# Designing a nanobody against Hsp20

The target was Hsp20, a small heat-shock protein from Acidobacteriota, possibly represented here by a single domain.

Target sequence: MSRKRVLIRRYAGEVKYRRPSGPLWEPAADIYKTSEGWVIKLDLAGVRPDDLEVLIVGDELIVRGVRRDSFINEGWSYYQLEITYSRFERAISIPCDWTQACIRSESREGWLIVHITCDK

Starting nanobody: QVQLQESGGGLVQAGESLRLSCAASGGTFSINNMGWFRQAPGKEREFVASIWLSTRVIYAMDFVKGRFTISRDNSKNTLYLQMNSLKPEDTAVYYCAASLNDYLSAKPEDYDYWGQGTQVTVSS

Here is the predicted structure of the unmutated complex.
Amino acid sequence: MSRKRVLIRRYAGEVKYRRPSGPLWEPAADIYKTSEGWVIKLDLAGVRPDDLEVLIVGDELIVRGVRRDSFINEGWSYYQLEITYSRFERAISIPCDWTQACIRSESREGWLIVHITCDK
Amino acid sequence: QVQLQESGGGLVQAGESLRLSCAASGGTFSINNMGWFRQAPGKEREFVASIWLSTRVIYAMDFVKGRFTISRDNSKNTLYLQMNSLKPEDTAVYYCAASLNDYLSAKPEDYDYWGQGTQVTVSS
């Protein structure tokens, strides 16, 4: 099994010869308060649907999974690598009575958008 | 018309596991989400978990955290509930439900189709 090219800047603090101690990458999120509840937009670019798990448990939205590097070509020389490929998990807590909430999601252009309708 | 059939219930001892299945058939497959409810003797029907079929977004009650996992099989319209570390308080009839709504909900009235239920009994 050949070793994958490692992004030096991101891996300098976590050498490829050590196990990760936690998520190396955490998806960025924008959270909006609306008149009817909340909207959460997560940047999941490059994450395949089969590698993504979205859970709403208690008062938390949890996204977790893995972003895989399937873009390998033996004929290419790497000049600069900045994209992180790792397992990830992010928990977002929203003040909402989830037992009464209506939850919608949509995915587009690498975004996951979760709409939560709950009273104030 | 959509029909839902549960299976996999039974009698187990505390600490053991069961996997429930729910097969959806009939009608159009315009179902947007599916879920599990349970009803213990003398109690009201209680939401367990649901899953948005197209995106696999999961909504679950806090009591199932770390013990129950909801999932589905894309190719067969089958919903699963993996129940681990079962406790006597998990004893109930478990119902599969399906909704045409474009949202997830914990409320039974938001579900359009129901199965007949499968009994899960957990002895101490």

The site consisted mainly of target strands around Glu53 to Val57 and Cys102 to Ser107, plus a short helix containing Trp98. The nanobody met it through CDR2, CDR3 and nearby framework residues. Numbering is sequential along each chain and follows no antibody scheme, and every replacement was in the binder. All structures and outcomes were computed predictions, with nothing measured experimentally.

## Candidate 1

Changing arginine 56 to asparagine and aspartate 102 to lysine left predicted binding about the same, so the starting design remained the running best. Salt bridges to target Asp50 and Arg104 both disappeared, while binder Asp62 gained a hydrogen bond to the backbone of target Gly58. Neither bridge appeared essential, although the new bond may have compensated.

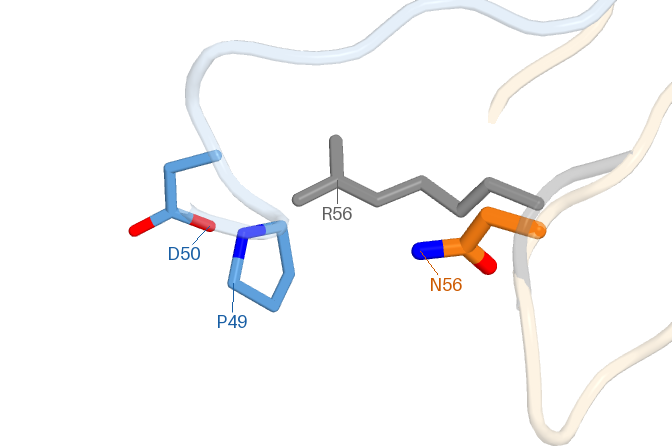
Arginine 56 (gray) to asparagine (orange), with target Pro49 and Asp50 in blue. Dashes in these pictures mark polar contacts in a single prediction; some don't hold up in repeat predictions, and the text doesn't count them.

## Candidate 2

Isoleucine 58 to histidine gave a far poorer predicted binder. Ile58 had rested against target Leu55 while its backbone hydrogen-bonded to target Val54 and Ile56. The variant could not be placed reliably, perhaps because a polar ring supported this strand pairing less well than a branched hydrocarbon.

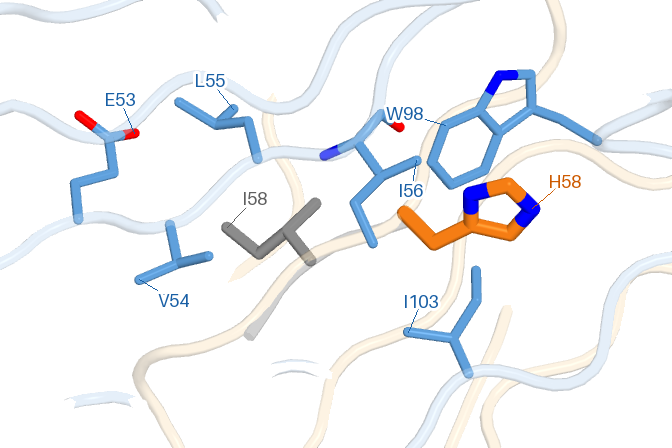
Isoleucine 58 to histidine, overlaid on the earlier pose beside target Val54, Leu55 and Ile56.

## Candidate 3

With valine 57 to arginine, the nanobody became a much poorer predicted binder. Val57 had sat against target Val54 and Ser105, where a long, charged side chain probably could not fit. No dependable complex emerged.

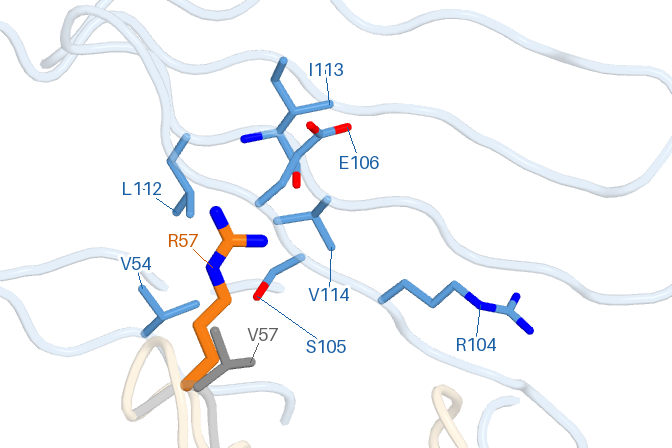
Valine 57 to arginine, overlaid on the earlier pose near target Val54, Ser105 and Leu112.

## Candidate 4

Tyrosine 103 to glutamine made a better predicted binder, which became the running best. Glutamine kept the contacts with target Cys102 and Arg104, suggesting that no ring was needed. Elsewhere, binder Arg56 traded its salt bridge with target Asp50 for a backbone hydrogen bond to target Val54, and both it and binder Ile58 reached target Glu53.

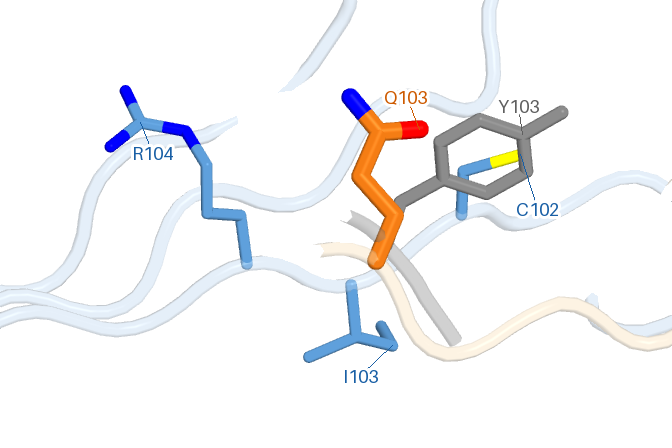
Tyrosine 103 to glutamine, with target Cys102, Ile103 and Arg104.

## Candidate 5

Tryptophan 52 to phenylalanine, paired with tyrosine 59 to asparagine, produced a far poorer predicted binder with no trustworthy placement. Trp52 had only grazed target Ser105, whereas Tyr59 had nestled among target Ile56, Trp98, Ala101 and Ile103. Uncovering that hydrophobic patch seemed the likelier cause, but the replacements were not separated.

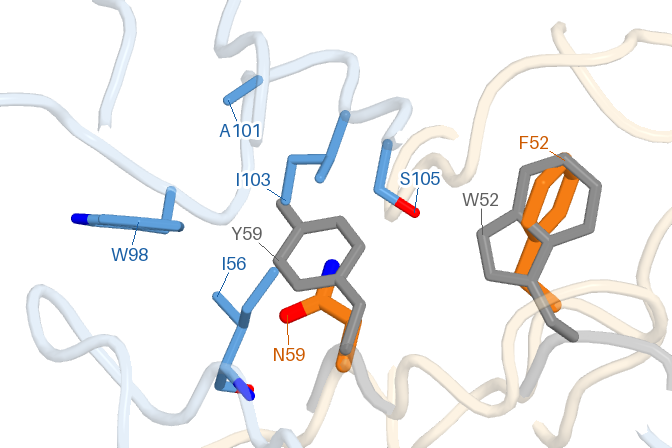
Tyrosine 59 to asparagine and tryptophan 52 to phenylalanine, with target Ile56, Trp98, Ile103 and Ser105.

## Candidate 6

Together, arginine 56 to serine and leucine 104 to asparagine yielded a much poorer predicted binder whose position was uncertain. Arg56 had contacted target Glu53 and the backbone of target Val54, and Leu104 had met target Ile103 through both packing and backbone hydrogen bonding. Smaller polar residues may have loosened either attachment.

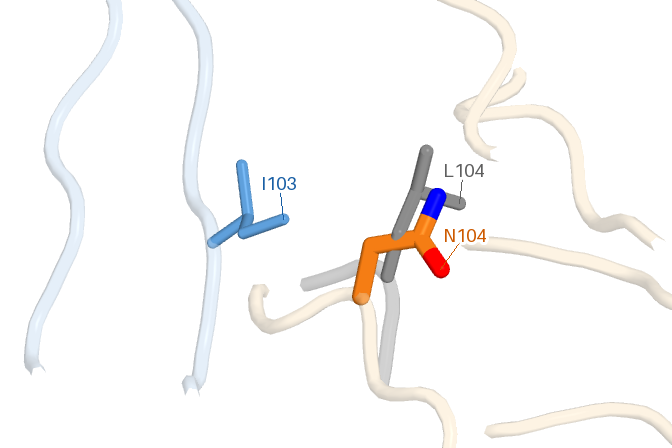
Leucine 104 to asparagine, beside target Ile103.

## Candidate 7

The combination of valine 57 to glycine and tyrosine 59 to alanine was a far poorer predicted binder, without a convincing bound arrangement. Val57 had touched the target only lightly in the running best, but glycine may have made the strand too flexible. Alanine, meanwhile, removed the ring that lay against target Trp98 and its neighbours.

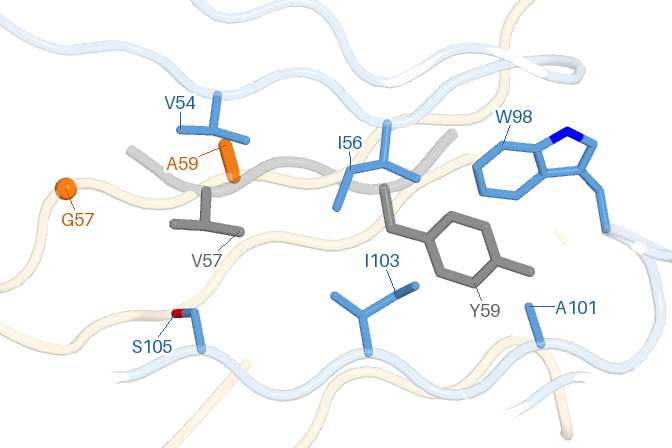
Tyrosine 59 to alanine and valine 57 to glycine, overlaid on the earlier pose near target Val54, Ile56 and Trp98.

## Candidate 8

Isoleucine 58 to leucine resulted in a much poorer predicted binder that could not be positioned with confidence. Ile58 had lain against target Glu53 and Leu55 within the backbone pairing. Since leucine is equally large and similarly hydrophobic, isoleucine's strand-favoring branch at the beta carbon was probably what mattered.

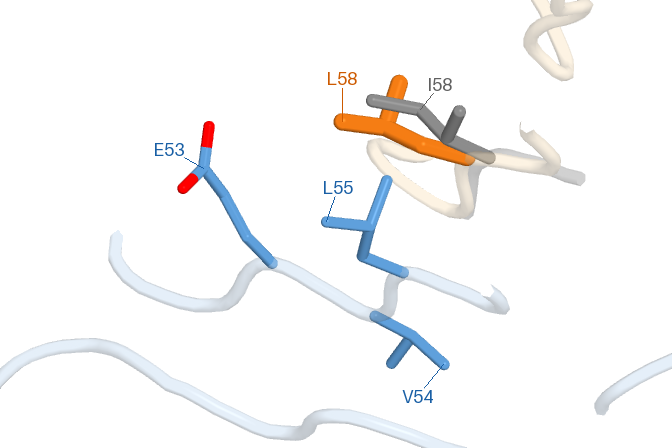
Isoleucine 58 to leucine, with target Glu53, Val54 and Leu55.

## Candidate 9

Changing leucine 104 to aspartate left a far poorer predicted binder, with no reliable complex. Leu104 had packed against target Ile103 and paired with its backbone. Burying a negative charge beside that nonpolar residue was likely costly.

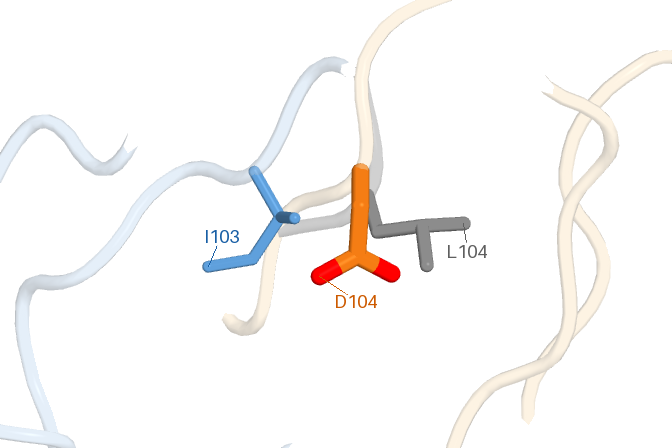
Leucine 104 to aspartate, overlaid on the earlier pose beside target Ile103.

## Candidate 10

Tyrosine 59 to phenylalanine gave a better predicted binder and joined Gln103 in the running best. The ring still met target Ile56, Trp98, Ala101 and Ile103, though the hydrogen bond to the Trp98 backbone was gone. Binder Met61 and Ala106 gained contacts with target Trp98 and Thr99, respectively. The patch apparently favored the ring without its hydroxyl.

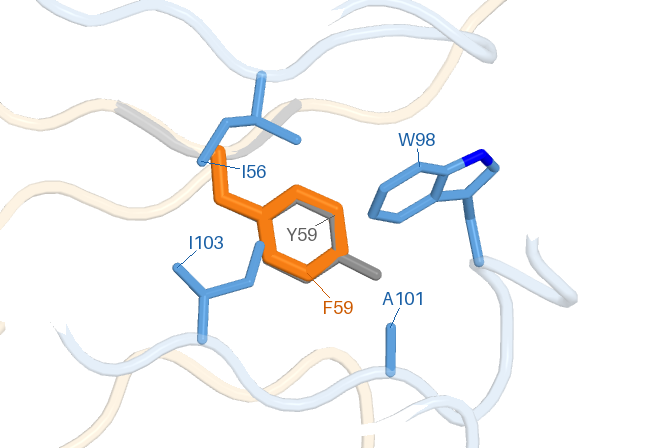
Tyrosine 59 to phenylalanine, with target Ile56, Trp98, Ala101 and Ile103.

## Candidate 11

With isoleucine 58 to phenylalanine and phenylalanine 59 to proline, the design was a far poorer predicted binder and had no credible placement. The old residues had supplied the strand pairing and the ring against target Trp98. Proline tends to disrupt strands and phenylalanine lacks beta branching, so either could have been responsible.

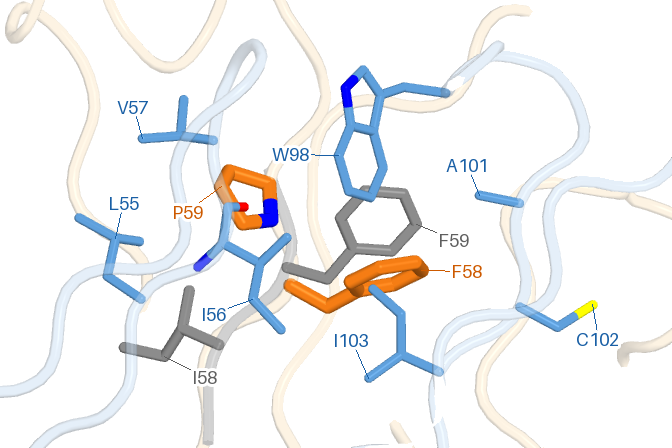
Isoleucine 58 to phenylalanine and phenylalanine 59 to proline, overlaid on the earlier pose near target Leu55, Ile56 and Trp98.

## Candidate 12

Leucine 104 to phenylalanine made a much poorer predicted binder. The new residue kept the backbone bond to target Ile103 and packed against it, but binder Phe59 lost contact with target Trp98, and binder Arg56 shifted from target Glu53 and Val54 toward Pro49 and Asp50. The larger ring may have crowded the hydrophobic patch.

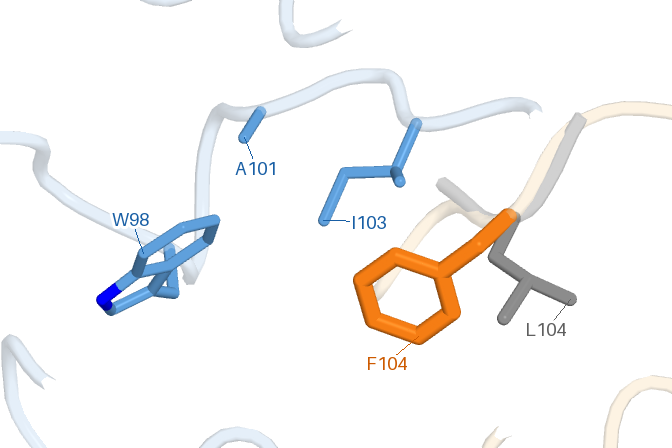
Leucine 104 to phenylalanine, with target Trp98, Ala101 and Ile103.

## Candidate 13

The replacement of arginine 56 to tyrosine produced a far poorer predicted binder. Tyrosine kept the backbone bond to target Val54 and reached target Pro49, but lost the salt bridge and packing with target Glu53. Because uncharged asparagine had been tolerated in candidate 1, ring bulk may have mattered more than lost charge.

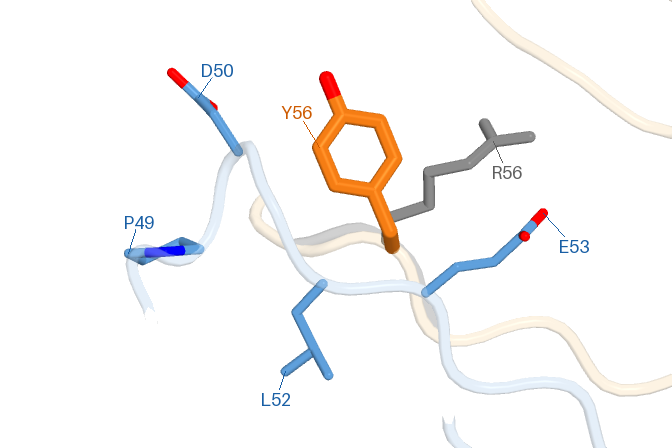
Arginine 56 to tyrosine, with target Pro49, Asp50, Leu52 and Glu53.

## Candidate 14

Tryptophan 52 to asparagine, together with glutamine 103 to glutamate, yielded a better predicted binder, and both entered the running best. Trp52 had leaned on target Arg104, while Asn52 merely brushed target Ser105. Glu103 extended its contacts from target Cys102 to Ile103 and Arg104, and binder Thr55 gained contacts with target Ser105 and Glu106. Glutamate plausibly suited the positive arginine, but neither replacement could be credited alone.

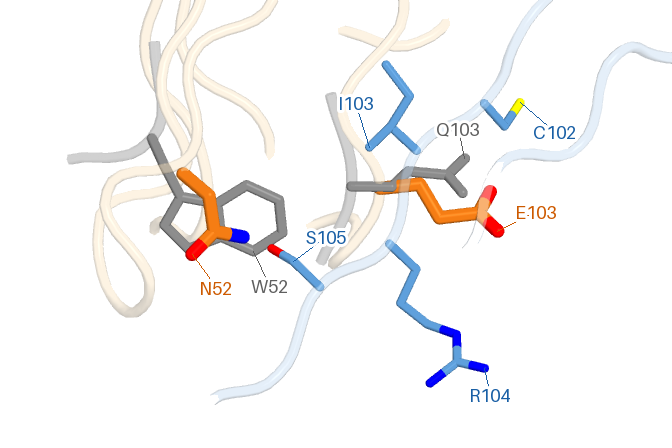
Glutamine 103 to glutamate and tryptophan 52 to asparagine, with target Cys102 through Ser105.

## Candidate 15

Threonine 55 to tyrosine led to a much poorer predicted binder. Tyrosine retained packing against target Ser105, Glu106 and Leu112 and added Ser107, but lost the hydrogen bond to Ser105. Binder Val57 also came away from target Ser105 and Leu112, suggesting that the ring displaced its neighbour.

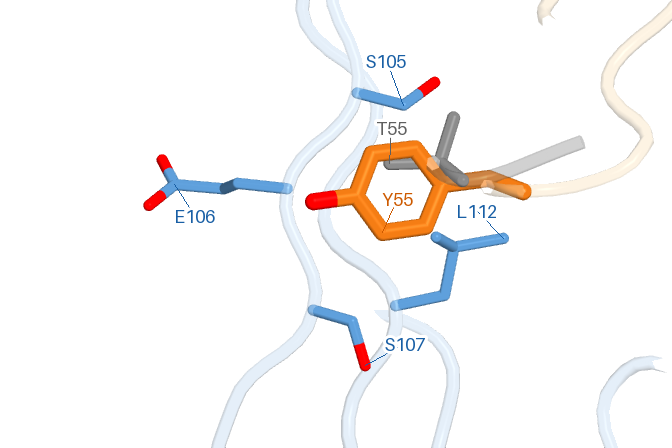
Threonine 55 to tyrosine, with target Ser105, Glu106, Ser107 and Leu112.

## Final design and target preferences

Candidate 14 was the best overall and a far better predicted binder than the start. It carried tryptophan 52 to asparagine, tyrosine 59 to phenylalanine and tyrosine 103 to glutamate.

Final sequence: QVQLQESGGGLVQAGESLRLSCAASGGTFSINNMGWFRQAPGKEREFVASINLSTRVIFAMDFVKGRFTISRDNSKNTLYLQMNSLKPEDTAVYYCAASLNDELSAKPEDYDYWGQGTQVTVSS

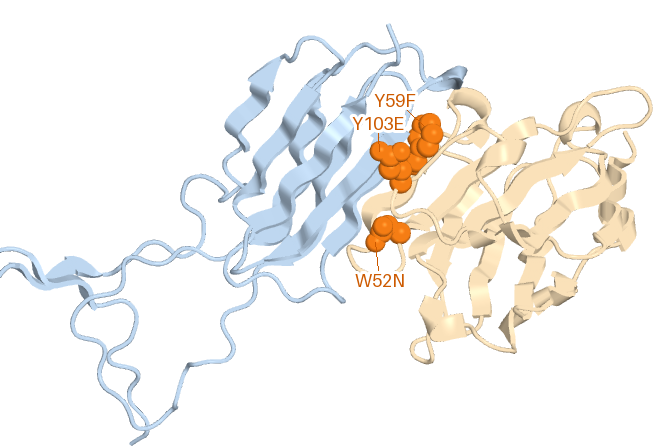
The final complex, with the target pale blue, the binder pale orange and side chains that differ from the start as orange spheres.

The predictions favored backbone pairing with both target strands: binder Ile58 and Ala60 along target Val54 to Ile56, and binder Leu104 with target Ile103. They preferred beta-branched hydrophobic residues at binder positions 57 and 58, phenylalanine at 59 against the target's Trp98 patch, and leucine at 104. Around this core, they favored a small hydrogen-bonding threonine at 55 and glutamine or glutamate at 103, the latter alongside asparagine at 52.

The predictions argued against aromatic rings at binder positions 55, 56 and 104, a charge at 57 or 104, and even a conservative change at 58. Every candidate without a ring at 59 was also a far poorer predicted binder, though each carried a second replacement.